User: What surface does this nanobody cover on its target, an Rrf2 family transcriptional regulator from Burkholderiaceae?

Target: MRLTDYTDYSLRVMLYLAVRGEGLATIQEISDAYGISKNHLMKVVQQLGELGWVDTVRGRNGGLRLFPASLELTVGQVVRATESDFALVGCFATDGGESRGCVIEPQCRLKGVLAAARDAFFAELDRHRLGELAEPASPLAALLGIRPVVPVRAESSPDDPSATAEPPSAAG

Starting nanobody: QVQLVESGGGLVQVGGSLRLSCVVSGSISSVSIMGWYRQAPGKRREMVADILSNGYTTYAGSVKGRFTISRDNAKKTSYLQMNNVKPEDTGVYYCRLLDRGSYWGQGTQVTVSS

Computed backbone of the complex, before any changes:
């Protein structure tokens, strides 16, 4: 069992943008960081833009960034949105048309076991938000070839210490 | 301008059922994520359920099999059907919309009584 290239690349693009933080990234710099072709990344970025997760800014100084709310997405939400199905075996076919004749299906407990395994897979992915995976940013930025952001003053944020992915009031 | 308004909260007996609604004012995309969260007194707000644009649903373990989330895009509405409710389901229920930004409703109280 393997995730598709679109899911894999989608997660990588979003992680890159989360680690990069402020500013706009180019498709070229992401291509260079991961060794993924620009053609594949262009298609992935288009999909992420259509999903409303990546902001694509046009123009000479344009580029890519995450919408701030995208840091709150779980890995499981991304995988479910980018994968077409998770039918592990033929008897999982949910379209009603192609249940491949399993002779034990009336008494089969294996289907329930495999469904529970798939549910556990997503339960684990749903425990991890993209913003969480981008921490600590400095070591990841170094591995990705991103210049580290040097804080102007290391003590207090000039604006608000609530920099977590979930604010206490309704907001992203 | 996006606003979310919950309704349908109130008192419900243990084992009973209640249906919450959340109406979105303003534009939403076909790719939005709609969700329900809840907060009991003195506790953090927790996810109850969400529904993605492709129809996938996710539930907190404590409500799986008892609650069902659904959406009606024509009415810009999400629903949380709460069945076989328990005292621990008591709290303020908030709807959430994730559609390029993150938006929350004002909350609706659900109280489960014996």
């Amino acid at each position: 069992m393997r995730l598709t290239d679109y899911t894999d690349y989608s997660l990588r693009v979003m992680l890159y943008l989360a680690v990069r933080g402020e500013g706009l990234a180019t498709i070229q710099e992401i291509s260079d960081a991961y060794g993924i072709s620009k053609n594949h990344l262009m298609k992935v970025v288009q999909q992420l833009g259509e999903l409303g997760w990546v902001d694509t800014v046009r123009g000479r100084n344009g580029g890519l960034r995450l919408f701030p709310a995208s840091l709150e997405l779980t890995v499981g939400q991304v995988v479910r949105a980018t994968e077409s199905d998770f039918a592990l075996v033929g008897c999982f076919a949910t379209d009603g048309g192609e249940s491949r004749g399993c002779v034990i299906e009336p008494q089969c407990r294996l289907k329930g076991v495999l469904a529970a395994a798939r549910d556990a897979f997503f339960a684990e992915l749903d425990r991890h938000r993209l913003g969480e995976l981008a921490e600590p940013a400095s070591p990841l930025a170094a591995l990705l070839g991103i210049r580290p952001v040097v804080p102007v003053r290391a003590e207090s944020s000039p604006d608000d210490p609530s920099a977590t992915a979930e604010p206490p009031s309704a907001a992203g | 301008q996006v606003q979310l308004v919950e309704s349908g909260g109130g008192l419900v007996q243990v084992g009973g059922s209640l249906r919450l609604s959340c109406v979105v004012s303003g534009s939403i995309s076909s790719v939005s994520i709609m969700g329900w969260y809840r907060q009991a007194p003195g506790k953090r707000r927790e996810m109850v359920a969400d529904i993605l644009s492709n129809g996938y649903t996710t539930y907190a373990g404590s409500v799986k099999g008892r609650f069902t989330i659904s959406r009606d895009n024509a009415k810009k509405t999400s629903y949380l059907q709460m069945n076989n409710v328990k005292p621990e389901d008591t709290g303020v229920y908030y709807c959430r919309l994730l559609d390029r930004g993150s938006y929350w409703g004002q909350g609706t109280q659900v109280t489960v009584s014996s």

Expert: It covers a mostly helical patch. CDR2 lies against the target's Gln77, Arg80 and Ala81, CDR1 meets its Leu51, and CDR3 reaches its Phe67, Ala69 and Glu72. All structures and outcomes here are computed rather than measured.

User: What does p.Thr58Ser do in CDR2?

Expert: It is expected to help, and this mutant becomes the reference, the design to beat. Threonine hydrogen-bonds to target Arg80, whereas serine only grazes Arg80 and Asp126. The binder shifts: its Asp50 gains a salt bridge to Arg80, its Ile33 meets target Gln77, and its Tyr56 bonds to the backbone of target Ser84. Losing the methyl group may allow this repositioning.

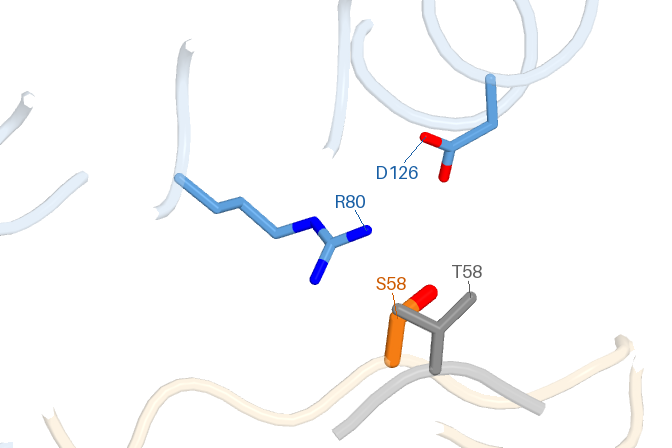
Binder p.Thr58Ser near target Arg80 and Asp126, with the old side chain gray, the new one orange and target residues blue. Here and below, any dashes link polar atoms that lie close in one sampled model; some don't hold up in repeat predictions, and the text doesn't count them.

User: And p.Val31Thr in CDR1?

Expert: This mutant underperforms in silico. Valine rests against target Glu50 and Leu51; threonine keeps the Leu51 contact and bonds to its backbone. Binder Tyr56, however, loses contacts with target Ser84 and Asp85, which may outweigh that gain.

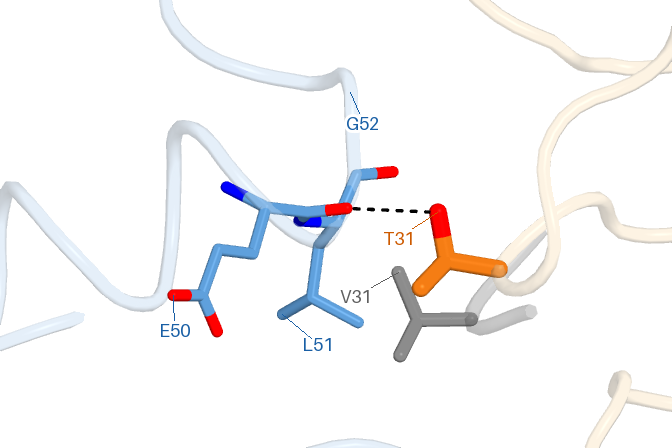
Binder p.Val31Thr beside target Glu50, Leu51 and Gly52.

User: What about p.Ser58Val?

Expert: It is expected to hurt. Valine presses against target Arg80, which serine only brushes, and binder Asp50 loses its salt bridge there. A branched side chain may crowd the arginine.

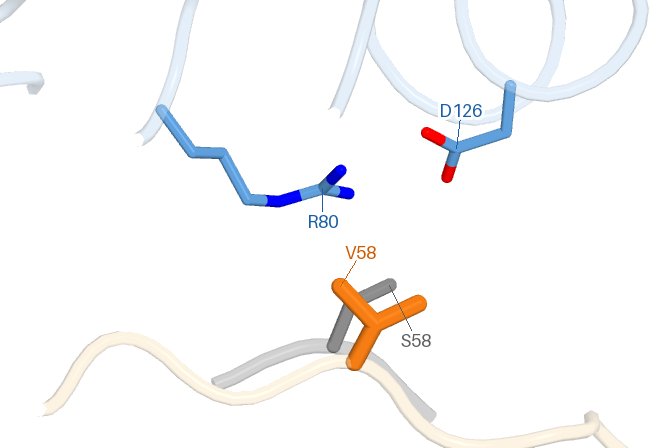
Binder p.Ser58Val with target Arg80 and Asp126.

User: How does p.Leu52Gln fare in CDR2?

Expert: It underperforms the reference in silico. Leucine lies against target Arg80 and Ala81. Glutamine bonds to the backbone of target Gln77 but leaves Ala81, and the binder's Asp50 salt bridge disappears. This spot seems to suit a nonpolar side chain.

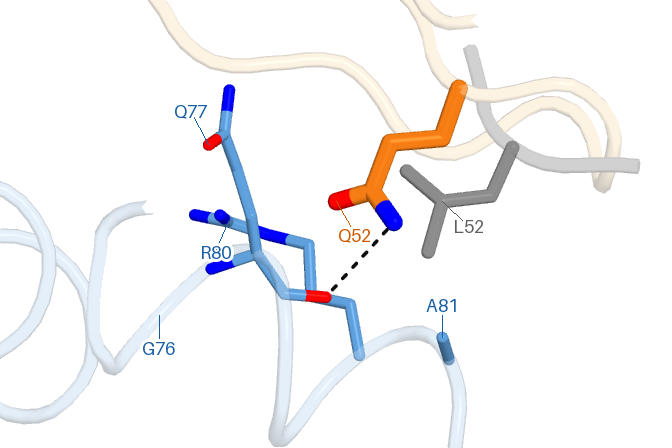
Binder p.Leu52Gln among target Gln77, Arg80 and Ala81.

User: And p.Leu98Met in CDR3?

Expert: The two are about level in silico, so leucine stays. Methionine keeps leucine's contact with target Leu73 and adds Ala69. As the binder shifts, CDR1 gains hydrogen bonds while its Tyr56 loses contacts, perhaps an even trade.

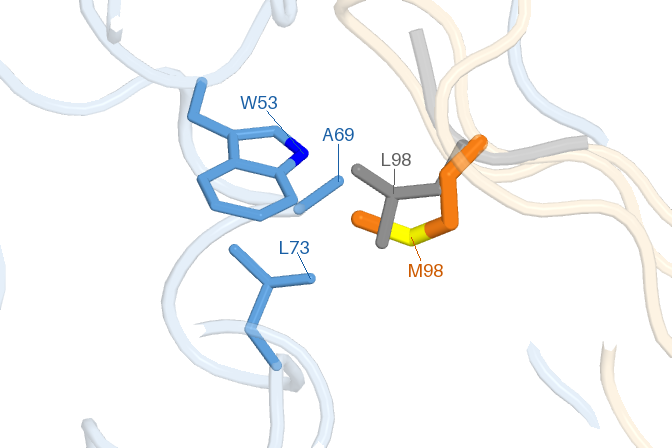
Binder p.Leu98Met near target Trp53, Ala69 and Leu73.

User: What does p.Arg100Val do in the same loop?

Expert: It is expected to hurt badly. Arginine lies against target Gly52 and Phe67, with a hydrogen bond between its backbone and Gly52's. With valine, the binder has no reliable placement, so the cause is uncertain; the side chain may be too short.

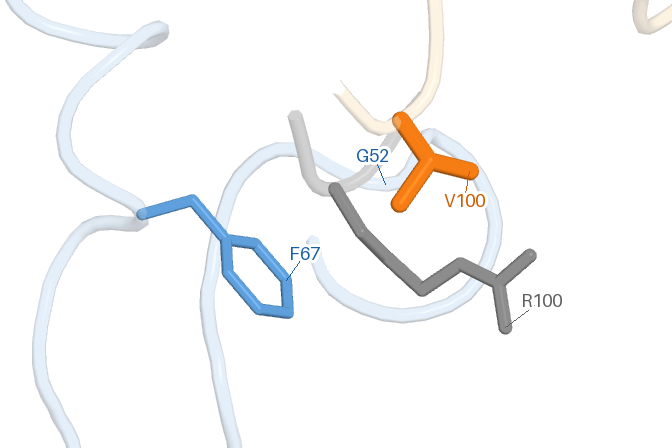
Binder p.Arg100Val with target Gly52 and Phe67.

User: And p.Arg100Glu?

Expert: In silico, it underperforms by a wide margin. Glutamate still touches target Phe67 but loses Gly52, and binder Asn54 loses its bond to the backbone of target Arg80. Arginine's length, its charge or both may matter.

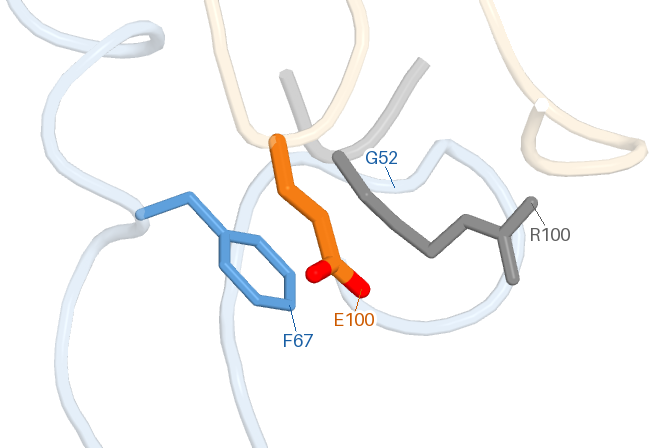
Binder p.Arg100Glu with target Gly52 and Phe67.

User: What happens with p.Tyr56Leu in CDR2?

Expert: This substitution is expected to hurt greatly. Tyrosine spans target Arg80, Ser84 and Asp85, hydrogen-bonding to the backbone of the latter two. Leucine, lacking both ring and hydroxyl, yields no dependable model of the complex.

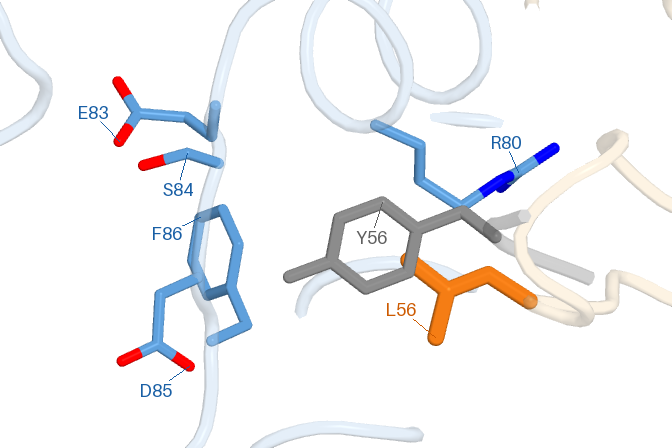
Binder p.Tyr56Leu near target Arg80, Ser84, Asp85 and Phe86.

User: And next door, p.Thr57Pro?

Expert: It outperforms in silico and becomes the reference, keeping Ser58. Both threonine and proline only skim target Arg80. Binder Tyr56, though, exchanges its bonds to target Ser84 and Asp85 for one from its own backbone to Arg80. Proline restricts backbone motion, so it may help by shaping the loop.

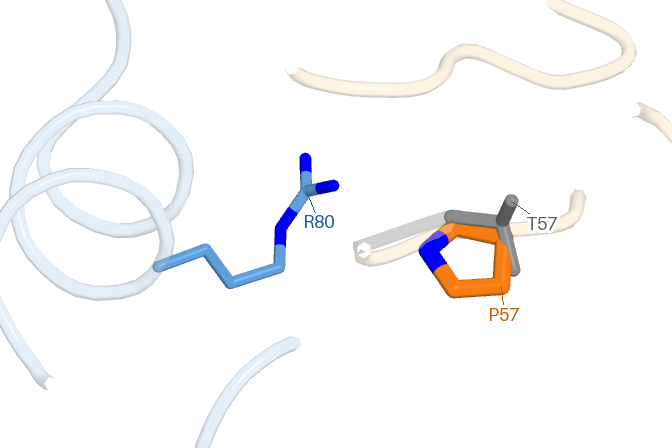
Binder p.Thr57Pro beside target Arg80.

User: How does p.Leu52Gln do on this reference?

Expert: It underperforms severely in silico. Leucine covers target Arg80 and Ala81, while the glutamine mutant cannot be placed with confidence. That again suggests a need for nonpolar contact.

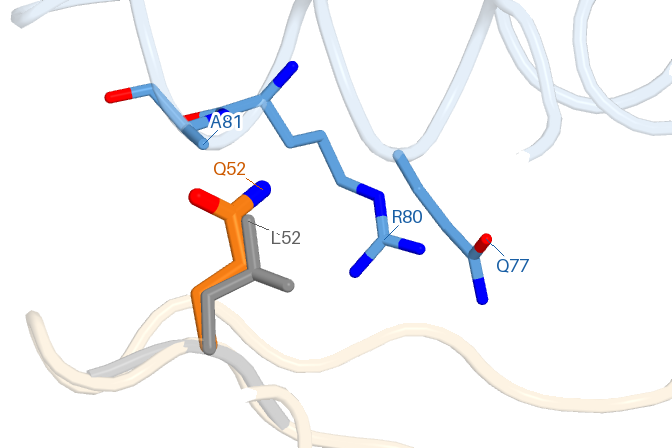
Binder p.Leu52Gln laid onto the earlier design's pose, with target Gln77, Arg80 and Ala81.

User: And p.Ser58Val, now beside proline?

Expert: Here it is expected to hurt a great deal. Serine sits lightly by target Arg80 and Asp126; with valine, no convincing arrangement emerges. Since serine also beats threonine, branching is a plausible liability.

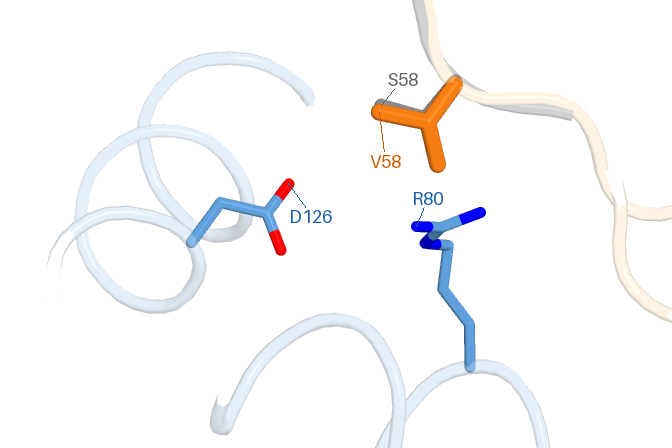
Binder p.Ser58Val laid onto the earlier design's pose, with target Arg80 and Asp126.

User: What about p.Ser32Leu in CDR1?

Expert: The mutant underperforms in silico. Serine hydrogen-bonds to target Trp53 and the backbone of Leu51. Leucine merely leans on both, and the binder shifts. Nonpolar contact apparently cannot replace those bonds.

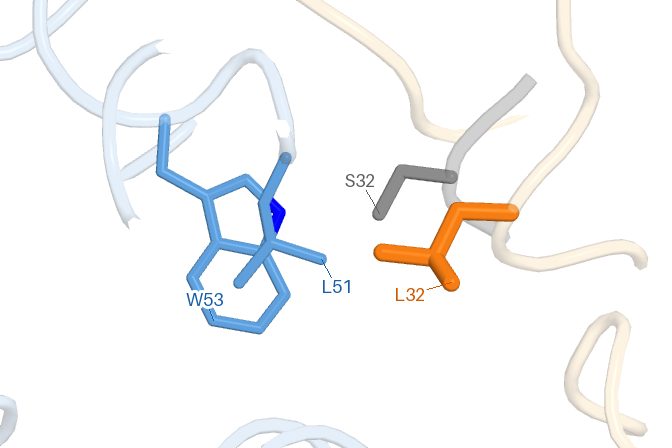
Binder p.Ser32Leu with target Leu51 and Trp53.

User: How does p.Pro57Trp compare?

Expert: Tryptophan is expected to hurt. Despite its size, it has as little contact with target Arg80 as proline, and binder Tyr56 loses its backbone bond to that arginine. This fits a role for proline in loop shape.

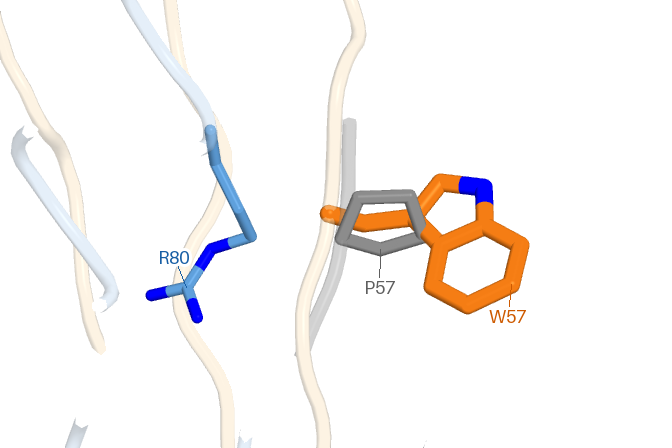
Binder p.Pro57Trp beside target Arg80.

User: And p.Tyr56Ile?

Expert: It underperforms heavily in silico. In this reference, tyrosine nestles against target Arg80, Phe86 and Phe122. Isoleucine, like leucine, gives no trustworthy placement, suggesting that hydrophobicity alone is not enough.

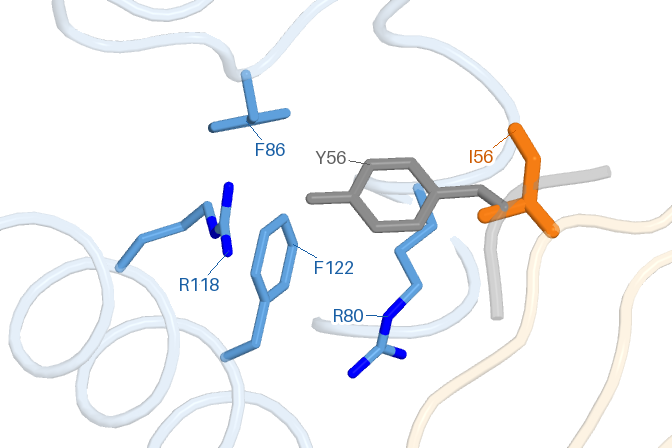
Binder p.Tyr56Ile among target Arg80, Phe86, Arg118 and Phe122.

User: What does p.Val31Thr do on this reference?

Expert: Now it is expected to help, and it joins Pro57 and Ser58 in the new reference. Neither valine nor threonine touches the target consistently here, so contacts do not explain the gain. The same substitution can fare differently once another position changes.

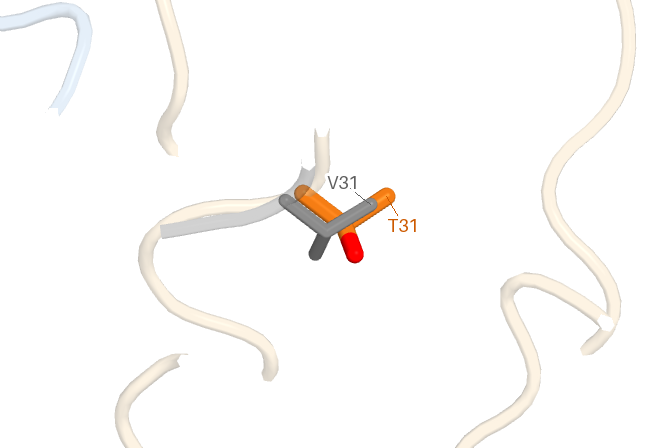
Binder p.Val31Thr, with no target residue close enough to draw.

User: And p.Ser32Ala?

Expert: Alanine underperforms in silico. Without the hydroxyl, the bonds to target Leu51 and Trp53 vanish. The binder shifts, and although its Thr31 picks up Leu51, its Arg100 loses the bond to target Gly52. Both replacements for serine point to the value of its hydrogen bonds.

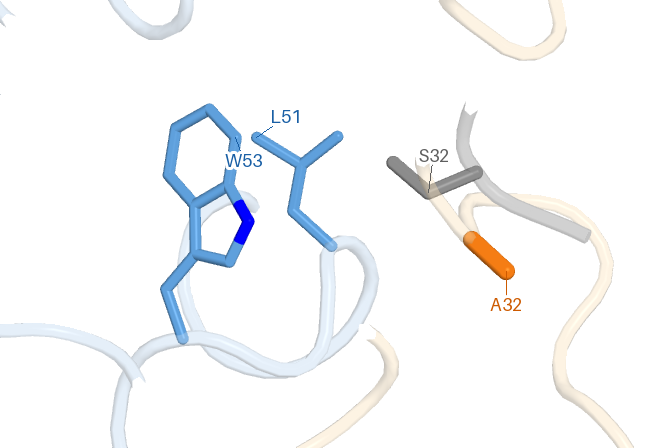
Binder p.Ser32Ala with target Leu51 and Trp53.

User: What about p.Asp99Glu in CDR3?

Expert: It is expected to hurt severely. Aspartate only brushes target Leu51 and Gly52, and glutamate only Gly52. Yet the binder moves, its Thr31 gaining contacts while its Ser32 loses both hydrogen bonds. The charge is unchanged, so the extra length may disturb how the loops sit.

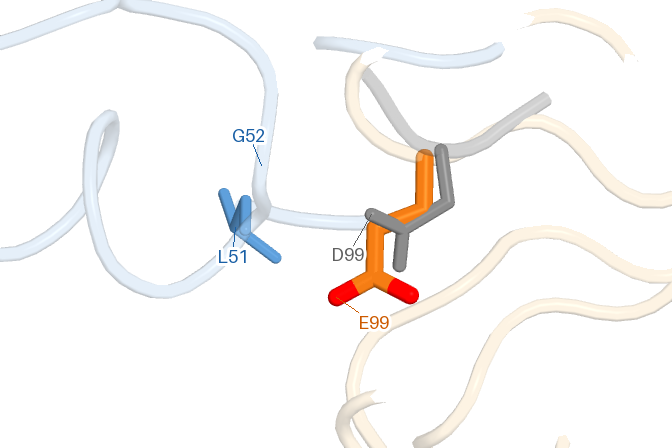
Binder p.Asp99Glu near target Leu51 and Gly52.

User: Which design is best overall?

Expert: The one carrying p.Val31Thr, p.Thr57Pro and p.Thr58Ser. It far outperforms the start in silico, with moderate confidence in its predicted interface.

Final nanobody: QVQLVESGGGLVQVGGSLRLSCVVSGSISSTSIMGWYRQAPGKRREMVADILSNGYPSYAGSVKGRFTISRDNAKKTSYLQMNNVKPEDTGVYYCRLLDRGSYWGQGTQVTVSS

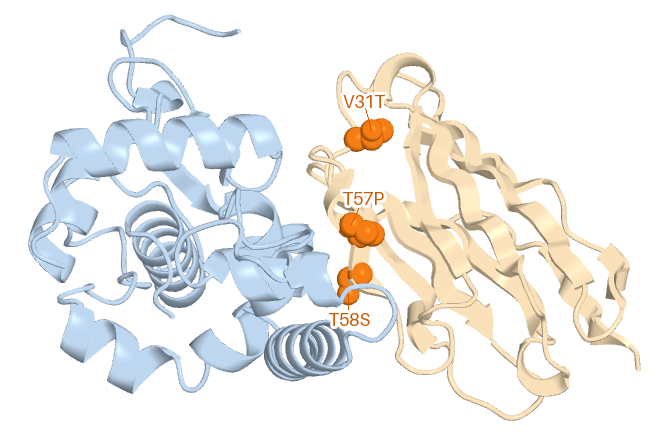
The final complex, with the target pale blue, the binder pale orange and side chains that differ from the start as orange spheres.

User: So what does this target want from a binder?

Expert: The predictions favor a CDR2 built around target Arg80: acidic Asp50 for a salt bridge, nonpolar Leu52 for packing, Asn54 bonding to the arginine's backbone, and aromatic Tyr56, which also reaches target Phe122. Beside these, they favor rigid Pro57 and small, unbranched Ser58, although both scarcely meet the target.

Around target Leu51, Gly52, Trp53 and Phe67, they favor the binder's hydrogen-bonding Ser32, short Asp99 and long, positive Arg100. Binder Thr31 is favored only in the design with Pro57, while leucine or methionine at position 98 suits target Leu73. Salt bridges from binder Lys64 and Arg96 to target Asp119 and Glu72, respectively, also appear in the model, though no mutant probes them.

The binder changes they disfavor are aliphatic replacements for Tyr56, glutamine at 52, tryptophan at 57, branching at 58, losing the hydroxyl at 32, lengthening Asp99, and valine or glutamate at 100.